Biochemist: The target is a bacterial copper-binding protein, with this sequence: MAASETMDHSGHDMSDGTTGHGTGIIKSLGTEGDFLTIDHGPIEGIGMGPMTMGFDIMGDVDLSSFAEGDAVAFMVKKGRDNSYRITTICNTSTDGTDCLEGMMEH

The starting design is an 80-residue minibinder: SNAFGLSKAEFRRIYEQAKKVLPDKELLEALLGVPDKRAAIRKKIQEIGPEKFTPQQINFLQYLASVGASEIIIRLLLQQ

Computed backbone of the complex, before any changes:
């Protein structure tokens, strides 16, 4: 039995409503690189259906390489303000539809 | 046919989505005439208590505040 490796597999069910992932199209970007709006499909893990929402950024997510109309995959986490915030985002047209998988490993 | 850069279809979609998500008129009233609506939403939610809102409501309010026609949409929502 490999000790700490079980931690990587315990994420099979992310359904406590704190974290989620989804895809969408960027509708707008805030001028200070700390906010964007996404027209998204279902966000798995948090029970949110298709909608357009505004998201603040959590952590050091760099939005400078993104533009309106980009197809993205993203992860969110519930912040202290009880909003969901973007923790990870990648461009599916340039990096593939599974681009979140590569980012989650690092 | 659009004011402030929204098509009629986009305006209707935002309005209809807001009707489903945002029943709380007190919060909408606090945003009327306010130039920085994103900051105002953040402040008002902290004053009321963020646990009294669903995350969906907060994230949608952040979107609504970012739309150029937000004042007009908010006024229409308050008339209903």
């Amino acid at each position: 039995m490999a000790a700490s490796e079980t931690m990587d597999h315990s994420g099979h069910d992310m359904s406590d409503g704190t974290t989620g992932h989804g895809t969408g199209i960027i509708k707008s970007l805030g001028t200070e690189g700390d906010f964007l709006t996404i027209d998204h499909g279902p966000i798995e893990g948090i029970g949110m259906g298709p909608m357009t929402m505004g998201f603040d950024i959590m952590g050091d997510v760099d939005l400078s390489s993104f533009a309106e109309g980009d197809a993205v995959a993203f992860m969110v986490k519930k912040g202290r303000d009880n909003s969901y915030r973007i923790t990870t985002i990648c461009n599916t047209s340039t990096d593939g539809t599974d681009c979140l998988e590569g980012m989650m490993e690092h | 046919s659009n004011a402030f850069g929204l098509s009629k279809a986009e305006f209707r979609r935002i309005y209809e989505q807001a009707k489903k998500v945002l029943p709380d008129k007190e919060l909408l009233e606090a945003l009327l005439g306010v130039p920085d609506k994103r900051a105002a939403i953040r402040k008002k939610i902290q004053e009321i208590g963020p646990e009294k809102f669903t995350p969906q409501q907060i994230n949608f309010l952040q979107y609504l505040a970012s739309v150029g026609a937000s004042e007009i949409i908010i006024r229409l929502l308050l008339q209903q």

Where does it sit?

Structural biologist: Mainly with its fourth helix against the target's strands, around Phe35, Thr37, Met51 to Asp56 and Asn82 to Arg85. Every structure and binding outcome we discuss is computed, not measured. Each variant is built on and compared with the best design so far, the template.

Biochemist: Mutations are all in the binder. What does Asp36→Asn do?

Structural biologist: The modelled interface is essentially unchanged. Neither side chain at this loop position makes steady contact with the target.

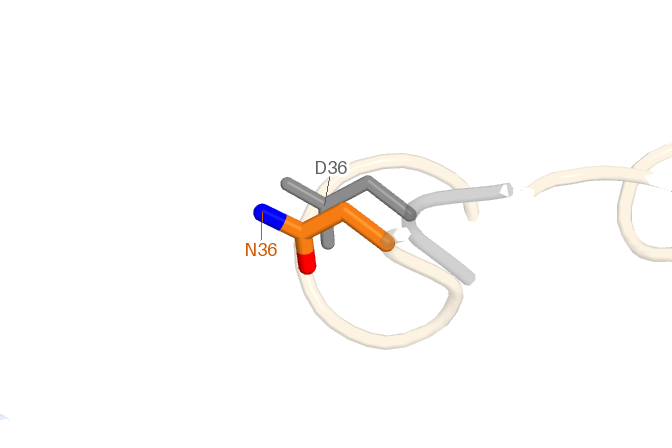
Asp36→Asn, with the old side chain gray and the new one orange; target residues, blue in close-ups, are too distant to appear here. Throughout, dashed lines are the polar contacts of just the one model drawn; the description keeps to bonds found in a majority of the models.

Biochemist: And Pro55→Lys + Phe60→Met?

Structural biologist: The calculation strongly disfavors it, finding no reliable binding arrangement. Both positions lie in helix 4, where Pro55 rested against the target's Lys78, Asn82 and Tyr84, and Phe60 grazed Thr52 and Met53. A lysine near Lys78 might be repelled, but neither mutation is isolated.

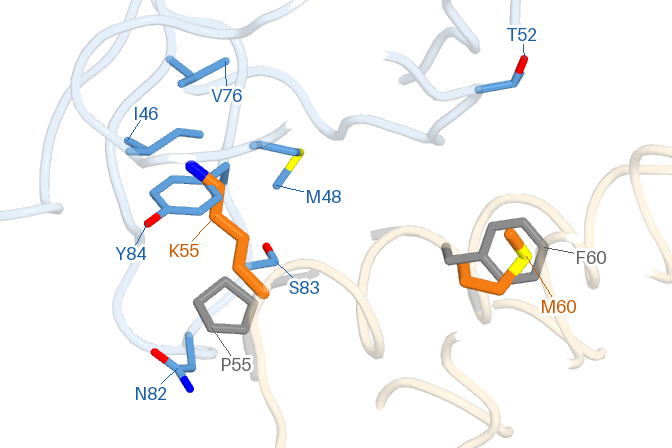
Pro55→Lys + Phe60→Met laid onto the template's pose, near target Met48, Thr52, Asn82 and Tyr84.

Biochemist: What about Ile58→Gln + Phe60→Tyr?

Structural biologist: The modelled interface deteriorates sharply, and the binder's placement becomes uncertain. Ile58, also in helix 4, lay against the target's Asn82 and Ser83. Both replacements add polar groups that may be costly to bury.

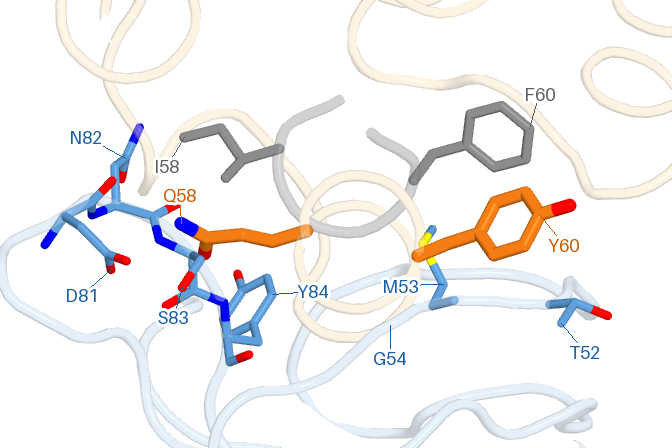
Ile58→Gln + Phe60→Tyr laid onto the template's pose, near target Thr52, Met53, Asn82 and Ser83.

Biochemist: Pro55→Gly + Tyr63→Gly?

Structural biologist: That is disfavored by the calculation. Tyr63 in helix 4 covered the target's Thr37, Thr52 and Met53, and both glycines only skim the surface. Binder Arg13 gains a salt bridge to Asp39 and Val21 meets Met51, apparently too little compensation. Glycine may also loosen the helix.

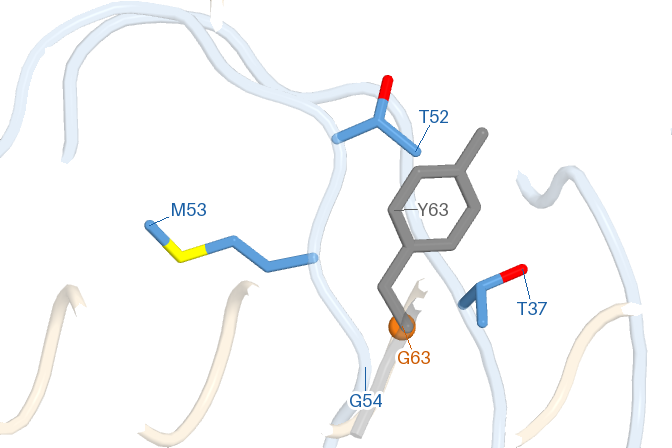
Tyr63→Gly beside target Thr37, Thr52, Met53 and Gly54.

Biochemist: And Tyr63→Met alone?

Structural biologist: The modelled interface deteriorates. Methionine keeps the target's Thr52 and Met53 but misses Thr37. Binder Phe60 settles against Met53, while Pro50 leaves Asp81. A flexible chain probably covers this patch less well than tyrosine's broad ring.

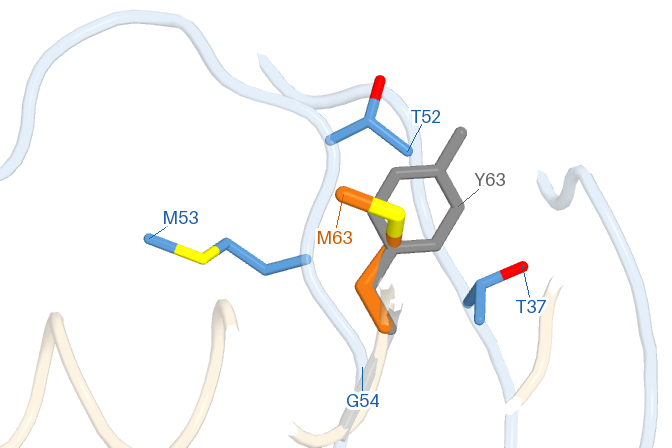
Tyr63→Met beside target Thr37, Thr52, Met53 and Gly54.

Biochemist: What happens with Arg42→Ser?

Structural biologist: The calculation has no real preference. Helix 3 loses this salt bridge to the target's Asp56, while binder Gln62 shifts its hydrogen bond from the Gly54 backbone to Asp56. The bridge seems dispensable, perhaps because binder Arg38 also pairs with Asp56.

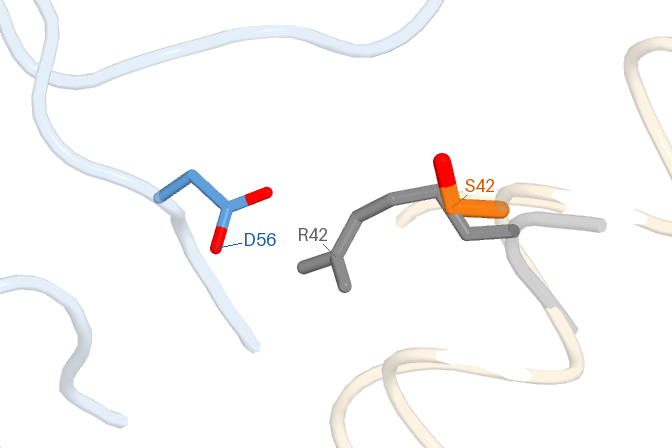
Arg42→Ser beside target Asp56.

Biochemist: Gln62→Lys?

Structural biologist: The modelled interface improves, and this becomes the template. In helix 4, glutamine lay against the target's Phe35 and Gly54, hydrogen-bonding to the Gly54 backbone. Lysine keeps that packing and trades the bond for salt bridges to Asp56 and Asp81 and a hydrogen bond to Ser83. Sitting between those acids plausibly outweighs the target's like-charged Arg85 nearby. Binder Arg42 releases Asp56, and Phe60 gains contact with Met53.

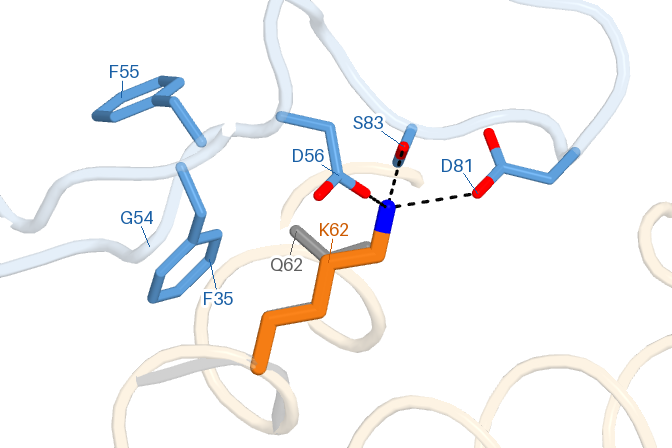
Gln62→Lys among target Phe35, Gly54, Asp56, Asp81 and Ser83.

Biochemist: With Lys62 in place, what does Glu10→Gln do?

Structural biologist: It leaves the modelled interface about level. Helix 1 loses a salt bridge to the target's Lys27, and binder Phe60 leaves Met51. Possibly offsetting this, binder Arg13 pairs with Asp39 and Gln17 hydrogen-bonds to the Thr52 backbone. The template keeps Glu10.

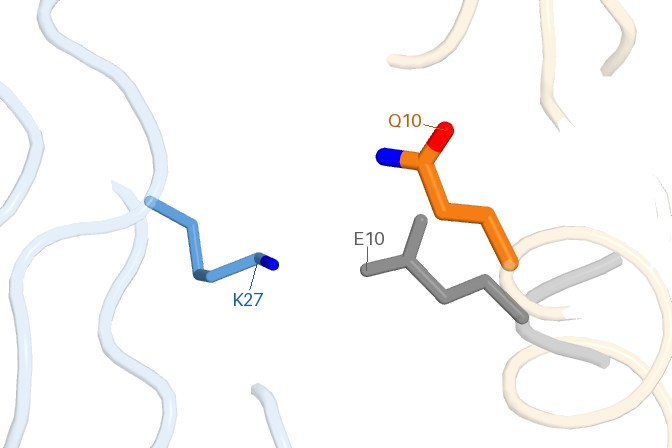
Glu10→Gln beside target Lys27.

Biochemist: Tyr63→Ser?

Structural biologist: It is heavily disfavored by the calculation. Serine retains only the target's Met53, and binder Pro50, Gln56 and Ser66 lose contacts too, although Arg42 regains Asp56 and Asn59 reaches Phe55. A hydroxyl without the ring appears insufficient. The contacts don't explain why the earlier glycine variant, on a different template, suffered less.

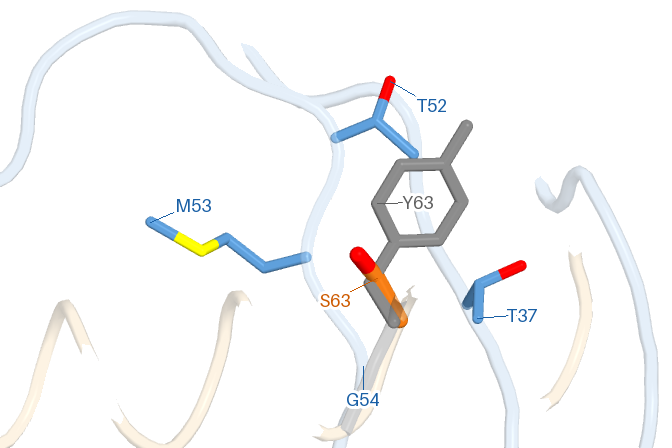
Tyr63→Ser beside target Thr37, Thr52, Met53 and Gly54.

Biochemist: How about Glu51→Tyr + Tyr63→Phe?

Structural biologist: The modelled interface deteriorates badly, with no dependable placement. Phenylalanine drops only a hydroxyl, while the other mutation puts a bulky ring in a binder loop that just brushed the target's Asn82. Either could be responsible.

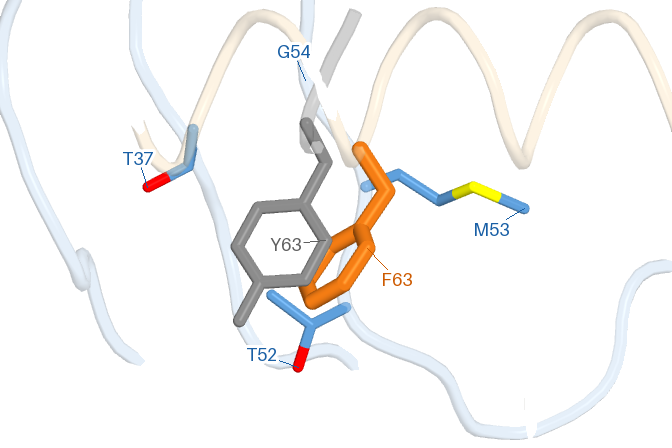
Tyr63→Phe laid onto the template's pose, near target Thr37, Thr52, Met53 and Gly54.

Biochemist: Glu51→Gly + Asn59→Gln?

Structural biologist: This is neither favored nor disfavored, so the template stays. Binder Gly51 makes no steady contact. In helix 4, Gln59 behaves like asparagine, lying against the target's Met53, Ser83 and Tyr84 and hydrogen-bonding to the backbones of Gly54 and Tyr84. Keeping the amide probably preserves that role. Elsewhere, binder Gln17 gains a backbone partner in Thr52, while Pro50 and Phe60 lose contacts.

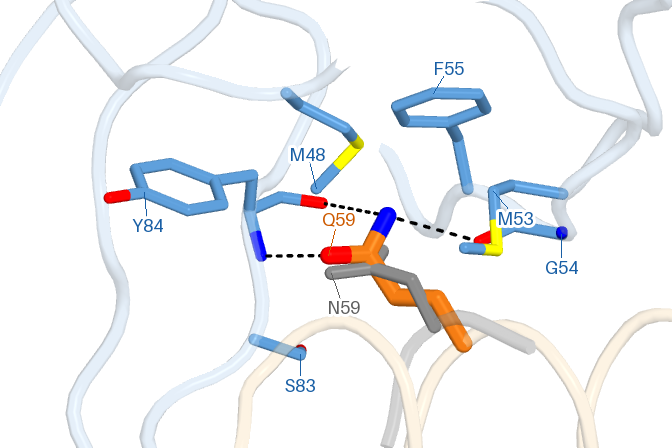
Asn59→Gln among target Met53, Gly54, Ser83 and Tyr84.

Biochemist: And Tyr63→His?

Structural biologist: The calculation disfavors it by a wide margin. Histidine only skims the patch tyrosine covered. Binder Gln56 and Phe60 also come off the target's Met53, and Lys62 off Gly54. This smaller, more polar ring seems unable to keep the helix seated.

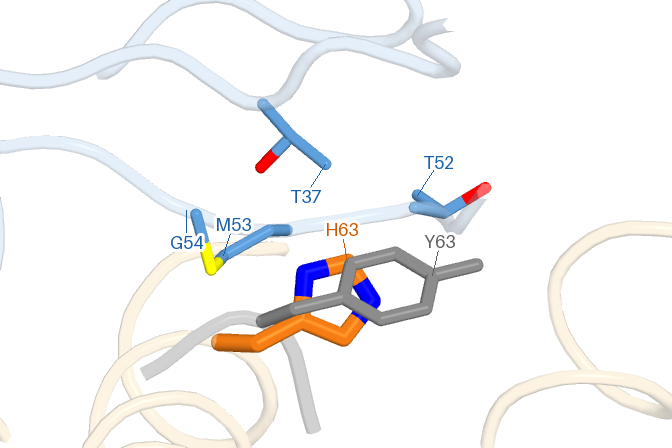
Tyr63→His beside target Thr37, Thr52, Met53 and Gly54.

Biochemist: What of Gln56→Val + Lys62→Ser?

Structural biologist: A steep deterioration of the modelled interface follows, leaving no trustworthy arrangement. Gln56 in helix 4 lay against the target's Met48, Met51 and Met53. Valine is shorter and less suited to helices, and serine cannot replace lysine's salt bridges. Their separate costs are unknown.

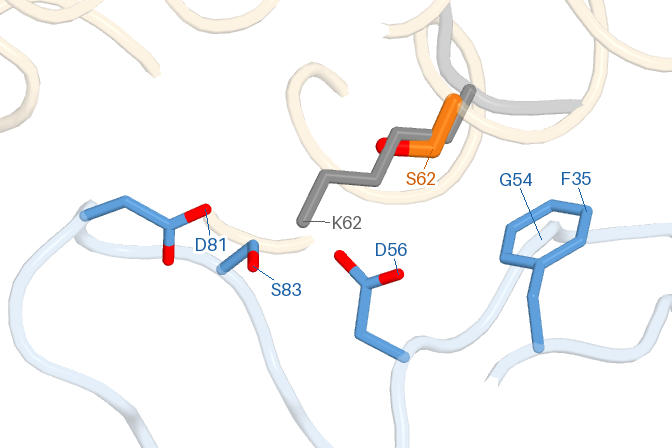
Lys62→Ser laid onto the template's pose, near target Phe35, Asp56, Asp81 and Ser83.

Biochemist: Asn59→Phe + Tyr63→Asn?

Structural biologist: That is strongly disfavored, and the calculation cannot place the binder with confidence. Phenylalanine lacks an amide to offer the target's backbone, and asparagine lacks tyrosine's broad surface, so both may contribute.

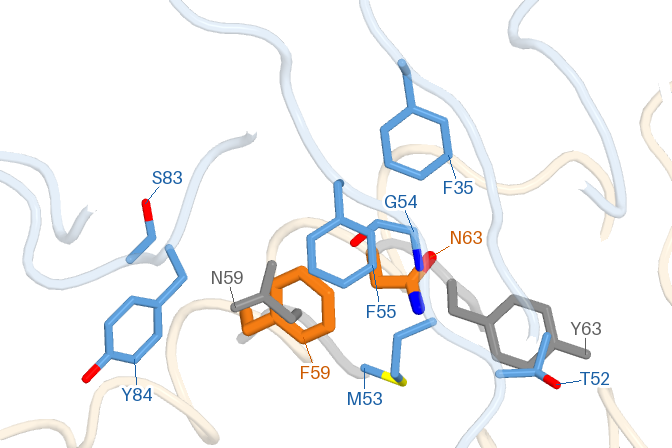
Asn59→Phe + Tyr63→Asn near target Thr52, Met53, Gly54 and Tyr84.

Biochemist: Ser66→Glu + Glu71→Arg?

Structural biologist: The calculation favors it, and both mutations enter the template. In helix 4, Ser66 touched the target's Phe35; the longer glutamate reaches Thr37 as well. Position 71, in helix 5, has no steady contact before or after. Binder Arg42 regains Asp56 and Pro55 meets Lys78, while Arg38 loses Asp34, Pro50 leaves Asp81 and Lys62 leaves Gly54. The added packing may help, but an indirect contribution from Arg71 cannot be excluded.

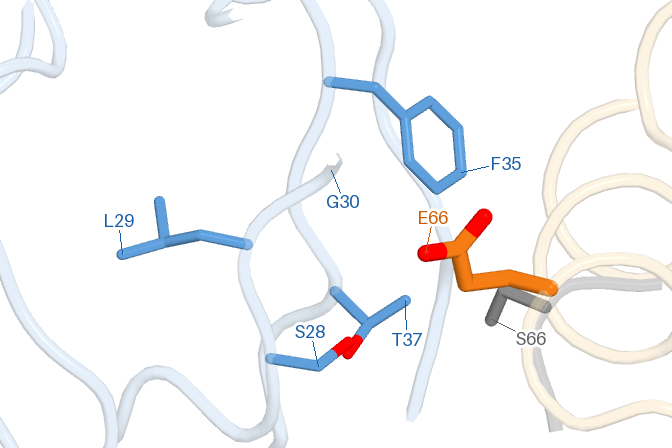
Ser66→Glu near target Ser28, Phe35 and Thr37.

Biochemist: And Ile58→Thr + Asn59→Glu?

Structural biologist: The modelled interface deteriorates greatly, with no convincing placement. Threonine offers the target's Asn82 and Ser83 less nonpolar surface. Glutamate's charged side chain cannot donate hydrogen bonds to backbone carbonyls as an amide can. Either might cause the loss.

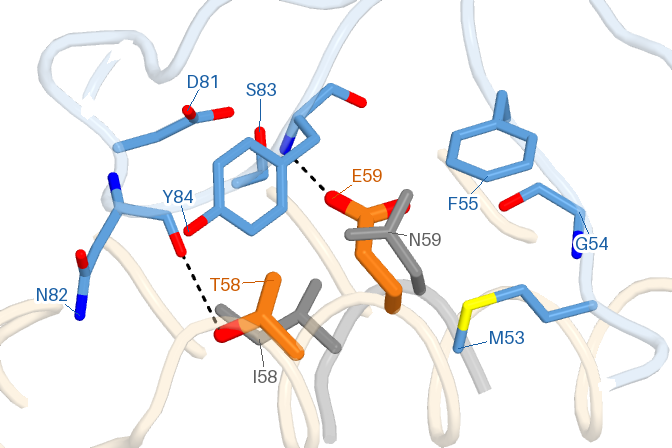
Asn59→Glu + Ile58→Thr laid onto the template's pose, near target Gly54, Asn82, Ser83 and Tyr84.

Biochemist: Which design comes out best overall?

Structural biologist: The one carrying Gln62→Lys + Ser66→Glu + Glu71→Arg. The calculation strongly favors it over the start and is confident about its interface. Its sequence is: SNAFGLSKAEFRRIYEQAKKVLPDKELLEALLGVPDKRAAIRKKIQEIGPEKFTPQQINFLKYLAEVGASRIIIRLLLQQ

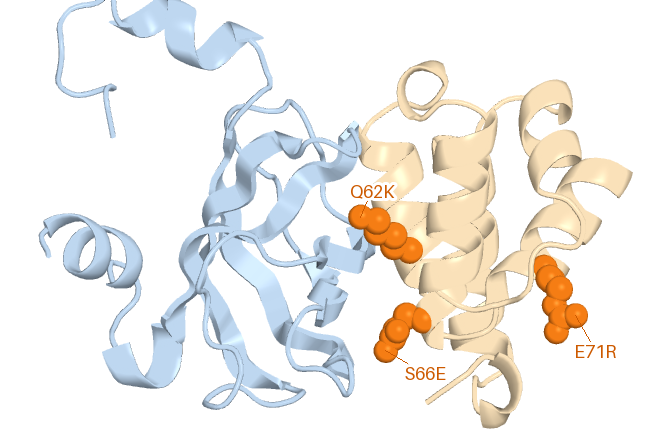
The final complex, with the target pale blue, the binder pale orange and side chains differing from the start as orange spheres.

Biochemist: So what does this target want from a binder?

Structural biologist: The predictions favor a closely seated helix 4. On the binder, that means tyrosine at 63 over the target's Thr37, Thr52 and Met53, and lysine at 62 between Asp56 and Asp81. They favor an amide at 59, asparagine or glutamine, facing the Gly54 and Tyr84 backbones. Glutamate at 66, against Phe35 and Thr37, is favored in company with Arg71.

Binder Pro55, Gln56, Ile58 and Phe60 supply the surrounding packing and look worth keeping, though they change only in paired mutations. Position 36 and the salt bridges from 10 and 42 appear more forgiving. The predictions argue against smaller or more flexible side chains at 63 and, less certainly, against a bulky ring or an acid at 59.